How can a small protein grip a surface that mixes charged side chains, nonpolar patches and exposed backbone? Polar groups that give up water need new partners, while nonpolar ones need a close fit. This site, on a GNAT family acetyltransferase from Betaproteobacteria, spreads both kinds across helix, loop and strands.

The target sequence is: MLQWQDWQTAPAALLDALDSGLHAANLAAAPLDEVQALVCSVHDAAGRLLGGALGRSWGQCAELQQLWVCAEQRRQGLGSALLMRFEALAARRGCTQVYLETFSFQAPGLYLRHGYREVSALRGFPQGIVKYLLQRPLDPA

The starting binder, a 78-residue minibinder, is: MTKKEVFDLFERKLDEKTDGKSESDKYVRRLLAKATDDESRDEAKRRMQFHFATAPKIDFRVLFLFEEVRDLMKALAQ

Predicted complex (target, then binder):
């Protein structure tokens, strides 16, 4: 007879057992290519941070996870410049595509103007918010 | 350096540069606590690699430190 249990806070032993089981299966199936952080930033003449792009590469795919520009520099093209630099660094590393997830309230238009396409759109979030998965192919470096 | 010394350095840097609160930070610290010999250190390194490659959200402060550890571990394999 199967016993089903539901948890508000999972016991450590359960978390450890799931982690070990998933890791064993994943290690047997997944390639061992190394993940690498992929990071660029931009600063003023005094060395003050104005913005940055953070992501990672794994094999031929780069994921942009954070793109930020300080409030004083927003809407002045710095976000586009950081995105293009991130893409160039990814291409130099051998990546053939960049992807990201973004919500409808986080300015997806920036990415669409840079040639990203919608791979999927998930609906059902509050206030009509949509979560997009966006992707762009990269030209060879 | 030994693998133990590399992992001890990693733990010190985590204590200095992170606050233990992100999922990456918690997971890495849990792996460090269980890594008590060179085989378990090699296994911990592989689990960290998979976490940083596949988790939906990662802590880049921890990833940068892991990359240093990975480089040091490669040098020891020479």
């Amino acid at each position: 007879m199967l016993q089903w249990q539901d948890w508000q806070t999972a016991p450590a032993a359960l978390l450890d057992a799931l982690d070990s089981g998933l890791h064993a299966a994943n290690l047997a199936a997944a390639p061992l290519d190394e993940v690498q952080a992929l990071v660029c930033s931009v600063h003023d003449a005094a060395g003050r941070l104005l913005g940055g792009a953070l992501g990672r590469s794994w094999g031929q795919c780069a994921e942009l996870q954070q793109l930020w520009v300080c409030a004083e520099q927003r809407r002045q093209g710095l976000g586009s410049a950081l995105l293009m630099r991130f893409e160039a660094l990814a291409a130099r590393r051998g990546c053939t595509q960049v992807y990201l997830e973004t919500f409808s309230f986080q300015a997806p238009g920036l990415y669409l103007r840079h040639g990203y396409r919608e791979v999927s759109a998930l609906r059902g979030f509050p206030q009509g918010i949509v979560k997009y998965l966006l992707q762009r192919p990269l030209d060879p470096a | 350096m030994t693998k133990k010394e590399v992992f001890d350095l990693f733990e010190r840097k985590l204590d200095e540069k992170t606050d233990g609160k992100s999922e990456s930070d918690k997971y890495v610290r849990r792996l460090l606590a269980k890594a008590t010999d060179d085989e378990s250190r090699d296994e911990a390194k592989r689990r960290m690699q998979f976490h940083f490659a596949t988790a939906p959200k990662i802590d880049f402060r921890v990833l940068f430190l892991f990359e240093e550890v990975r480089d040091l571990m490669k040098a020891l394999a020479q």

All structures and substitution effects here are computed, not measured. Each round alters the binder that is the running best, beginning with this one.

What happens to predicted binding with Glu67Leu + Arg70Gln? It falls sharply. Binder Glu67 originally hydrogen-bonds to the backbone of target Ala37, while Arg70 forms a salt bridge with target Glu34 and bonds to the Val35 backbone. The variant cannot be placed reliably. Leucine's side chain cannot hydrogen-bond and glutamine has no charge, so either loss could matter.

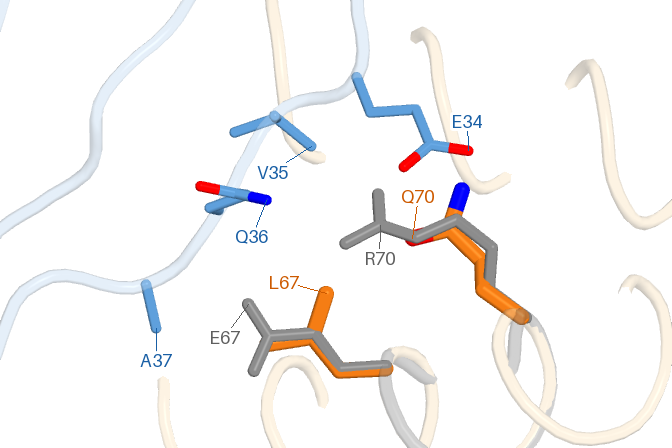
Glu67Leu + Arg70Gln is overlaid on the earlier pose, with old side chains gray, new ones orange, and target Glu34 through Ala37 blue. Throughout, dashed lines are the polar contacts of just the one model drawn; only those that persist from model to model count as bonds in the text.

How would Thr54Tyr + Arg70Met + Lys74His change the interaction? It is predicted to weaken greatly, leaving no dependable pose. Binder Arg70 and Lys74 both pair with target Glu34, and neither methionine nor mostly neutral histidine supplies their charge. Tyrosine also adds bulk where Thr54 rests against target Trp58, so the causes cannot be separated.

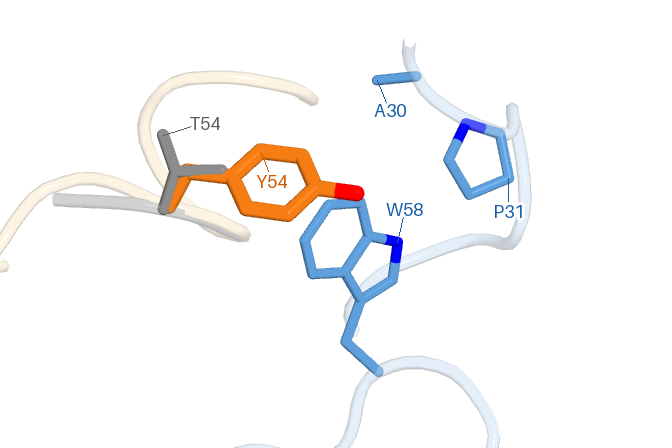
Thr54Tyr is overlaid on the earlier pose beside target Ala30, Pro31 and Trp58.

Is there a binding penalty from Phe60Leu + Leu63Phe? Yes, a large one is predicted. Binder Phe60 lies against target Leu54, Gly55 and Gln65, and Leu63 against target Ala37. In effect, the pair moves an aromatic ring one helical turn along. With the variant's placement uncertain, contacts cannot show which substitution is costly.

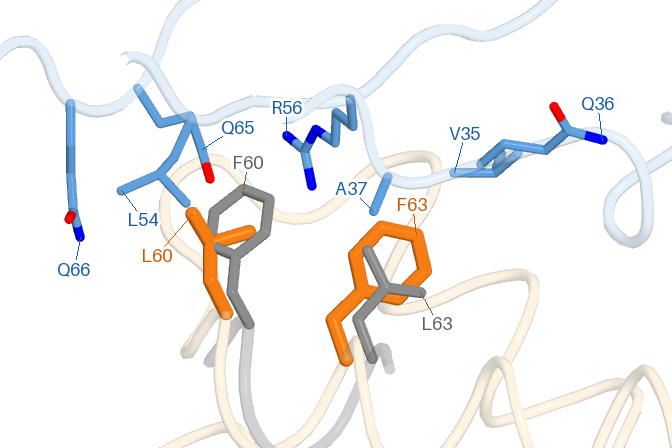
Phe60Leu + Leu63Phe appears with target Val35, Ala37, Leu54 and Gln65.

Does Phe50Met + Phe52Tyr + Arg70Gln reduce affinity? Yes, predicted affinity decreases, and no clear binding mode emerges. Binder Phe52 bonds to target Arg56 through its backbone, which tyrosine retains. Likelier costs are losing the Phe50 ring from target Asn26 and Ala30, or losing Arg70's charge.

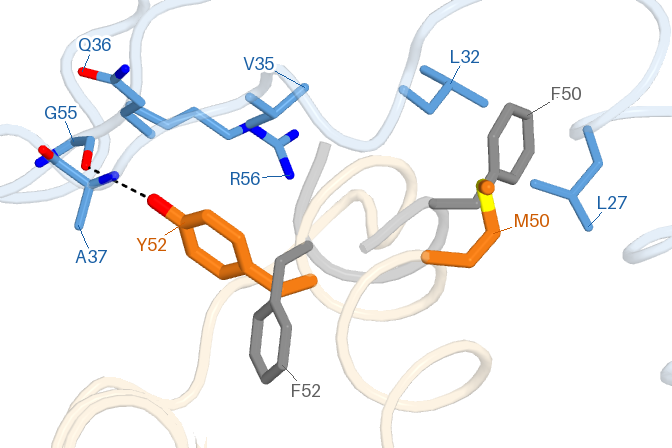
Phe50Met + Phe52Tyr appears with target Leu27, Leu32, Val35 and Arg56.

Would you expect Gln49Asn + Phe60Tyr to destabilise the complex? No, the modelled complex is stabilised, and both substitutions enter the running best. The shorter Asn49 keeps a hydrogen bond to the backbone of target Asp33 and trades packing against Glu34 and Val35 for a bond to the Val35 backbone. Binder Tyr60 keeps the old ring contacts, reaches target Ala37, and hydrogen-bonds to target Gln65 and the Gly55 backbone. Both plausibly help by satisfying polar groups, though neither is tested alone.

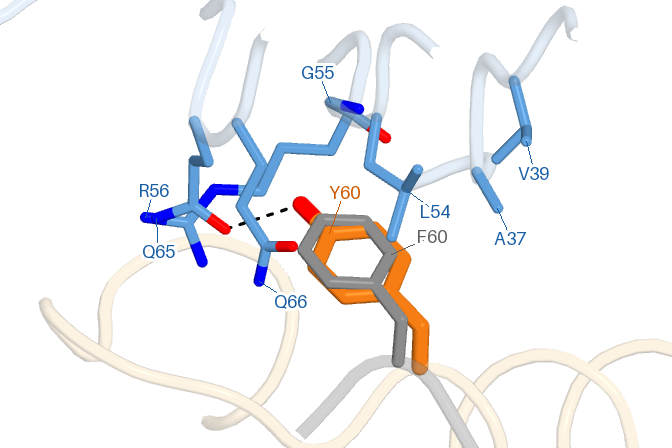
Phe60Tyr appears with target Ala37, Leu54, Gly55 and Gln65.

Suppose Ala53Val + Glu67Ser comes next: what happens to binding? It is predicted to drop steeply, with no trustworthy pose. Binder Ala53 sits against target Val35 and Trp58, where branched valine may not fit. Serine may also be too short to replace Glu67's bond to the backbone of target Ala37.

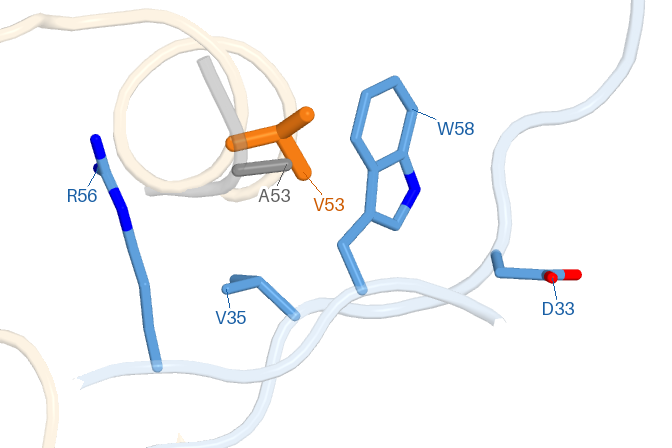
Ala53Val appears with target Asp33, Val35, Arg56 and Trp58.

How would Glu43Lys + Asn49Glu + Leu63Phe alter the interaction? The computed interaction is much weaker, and its geometry is unresolved. Binder Glu43 only grazes target Leu27, and Leu63 touches target Ala37. Asn49, however, bonds to the backbone of an acidic target loop, so a glutamate there might be repelled by target Asp33 and Glu34.

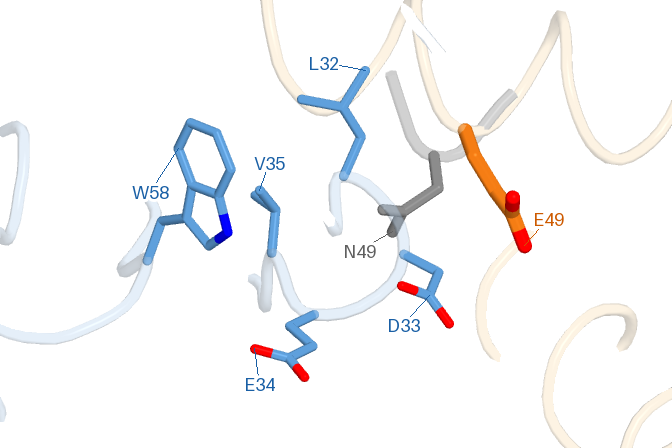
Asn49Glu appears with target Asp33, Glu34, Val35 and Trp58.

Does Arg46Trp + Lys74Tyr carry a binding penalty? Yes, the predicted penalty is heavy, and the binder finds no reliable position. Tyrosine cannot reproduce Lys74's salt bridge to target Glu34. Binder Arg46 hardly reaches target Leu27, but replacing it adds a bulky ring and removes another positive charge, which could also contribute.

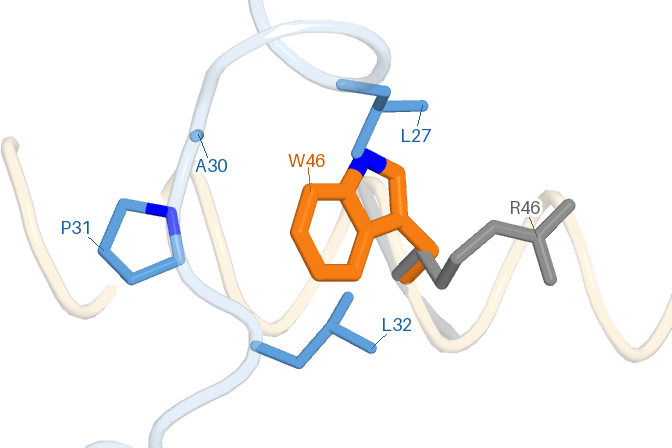
Arg46Trp is overlaid on the earlier pose beside target Leu27, Ala30, Pro31 and Leu32.

Does Asn49Gln + Arg70Gln lower affinity? Yes, modelled affinity falls a long way, and the pose becomes uncertain. Binder Gln49 is compatible with the starting interface, so suspicion falls mainly on losing Arg70's hold on target Glu34 and Val35. Giving up Asn49's second backbone bond may add to the cost.

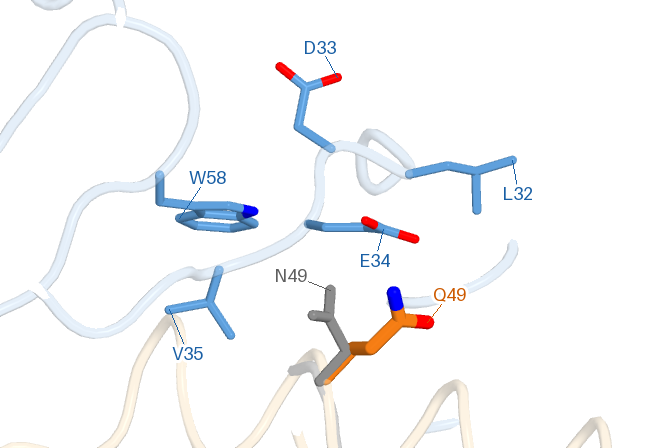
Asn49Gln is overlaid on the earlier pose beside target Asp33, Glu34 and Val35.

Should Tyr60Leu + Glu67Leu destabilise the complex? Yes, severe destabilisation is predicted. No new contacts can be assigned, but the old side chains hydrogen-bond to target Gln65 and the backbones of Gly55 and Ala37. Leucines could cover those groups without satisfying them, which would generally be costly.

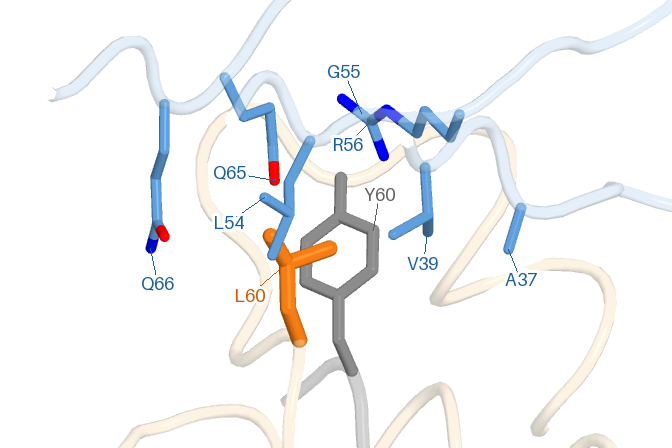
Tyr60Leu appears with target Ala37, Leu54, Gly55 and Gln65.

What happens to binding with Glu43Leu alone? It is predicted to increase, and Leu43 joins the running best. Like the glutamate before it, the leucine only brushes target Leu27. A nonpolar side chain may suit that neighbour better, but the contacts do not explain the gain.

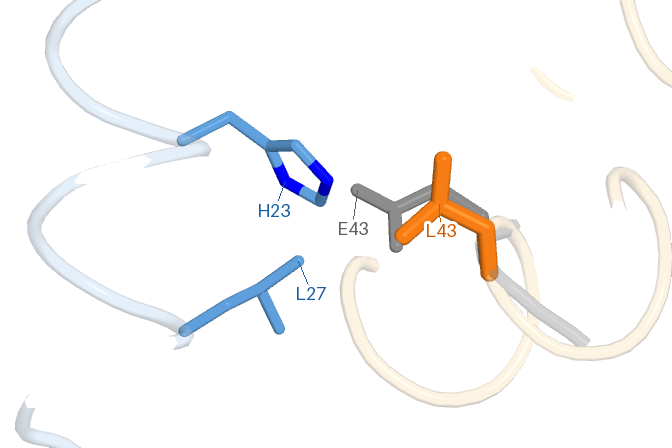
Glu43Leu appears with target His23 and Leu27.

How would Leu63Phe + Glu68Lys + Arg70Gln affect the interaction? It is expected to weaken greatly, and no convincing pose results. Binder Leu63 meets target Ala37, while Glu68 has no lasting target contact. Arg70Gln again removes a salt bridge to target Glu34, making it a recurring suspect, although its companions cannot be cleared.

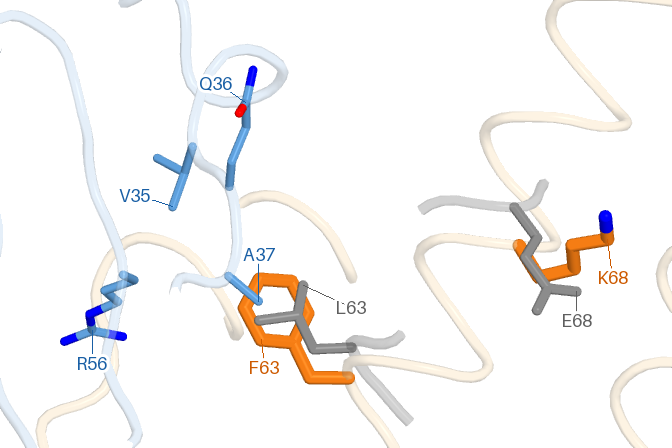
Leu63Phe + Glu68Lys appears with target Val35, Gln36, Ala37 and Arg56.

Is there any binding penalty from Arg47Met + Ala55Thr + Leu63Phe? None; the prediction is a bonus, and all three enter the running best. Binder Arg47 by now only skims target His23, whereas Met47 nestles against His23 and Leu27. Binder Thr55 keeps alanine's backbone bond to target Arg56, and Phe63 extends leucine's contact from target Ala37 to Val35 and Gln36. Broader packing probably helps, though no single substitution earns the credit. Leu63Phe also appears in three losing combinations, a reminder that a group's result need not apply to each member.

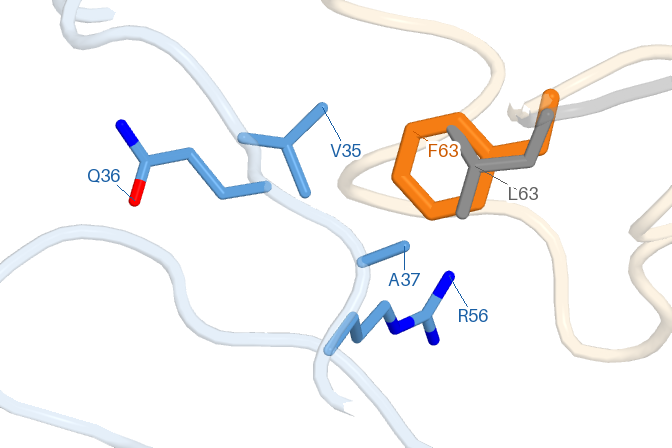
Leu63Phe appears with target Val35, Gln36, Ala37 and Arg56.

Does Asn49Phe reduce affinity? Yes, predicted affinity drops substantially. Asparagine bonds to the backbones of target Asp33 and Val35 and touches Glu34, whereas phenylalanine simply leans on Leu32 and Asp33. Elsewhere, binder Phe50 loses target Ala30 and Trp58, and binder Ile58 loses target Arg56. Binder Tyr27 and Lys34 gain contacts with target Asp19 and Asp16, respectively, apparently without compensating. The ring seems to shift the interface as well as forfeit hydrogen bonds.

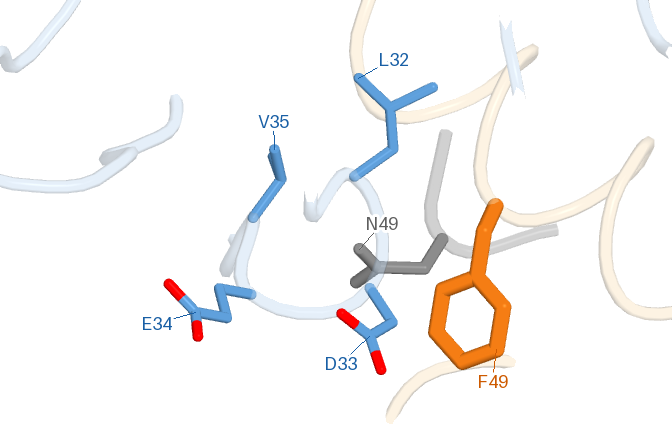
Asn49Phe appears with target Leu32, Asp33, Glu34 and Val35.

Would you expect Arg70Val to destabilise the complex? Yes, the computed complex is far less stable and lacks a well-defined pose. Short, neutral valine can neither pair with target Glu34 nor offer a side-chain bond to the Val35 backbone. This round isolates binder position 70, supporting the inference that losing arginine contributes to the earlier setbacks.

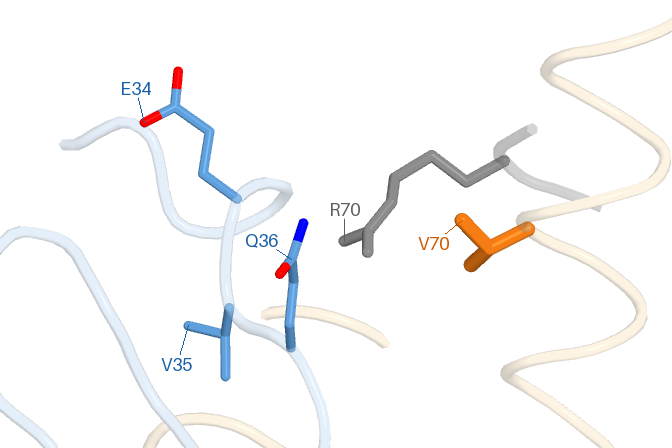
Arg70Val appears with target Glu34, Val35 and Gln36.

What happens to binding with Tyr60Asn? It is predicted to decrease sharply, with the binder's placement left in doubt. Tyrosine covers target Ala37, Val39, Leu54 and Gly55 while bonding to Gly55 and Gln65. Asparagine can hydrogen-bond too, so polarity without the ring's reach and surface seems insufficient.

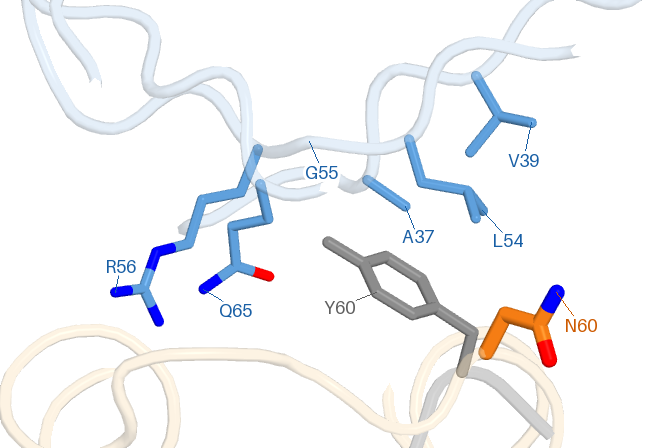
Tyr60Asn is overlaid on the earlier pose beside target Val39, Leu54, Gly55 and Gln65.

The best design overall carries Glu43Leu + Arg47Met + Gln49Asn + Ala55Thr + Phe60Tyr + Leu63Phe. Its interface is confidently modelled, and its predicted binding is far better than the starting design's.

Its sequence is: MTKKEVFDLFERKLDEKTDGKSESDKYVRRLLAKATDDESRDLAKRMMNFHFATTPKIDYRVFFLFEEVRDLMKALAQ

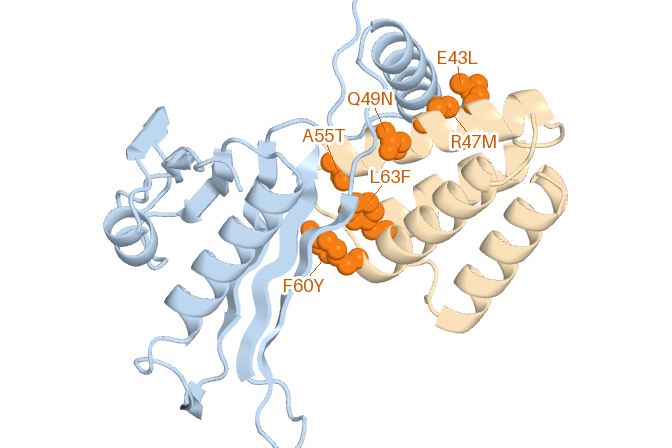
The final complex shows the target in pale blue and the binder in pale orange, with side chains that differ from the start as orange spheres.

What, then, does this target want from a binder? The predictions favor side chains that combine packing with hydrogen bonds to its exposed backbone. The firmest evidence is for three binder residues: compact, polar Asn49 against the target's Asp33 to Val35 loop, aromatic Tyr60 reaching target Gly55 and Gln65, and long, positive Arg70 at target Glu34 and Val35.

On evidence from combined substitutions only, the predictions also favor keeping binder Glu67 for the backbone of target Ala37, a positive Lys74 and a small Ala53, with Met47, Phe50 and Phe63 supplying nonpolar surface. At the binder's edge, they prefer leucine to glutamate at position 43. They argue against removing positive charge near target Glu34, putting a bulky ring at binder position 49, or giving up the ring at binder position 60.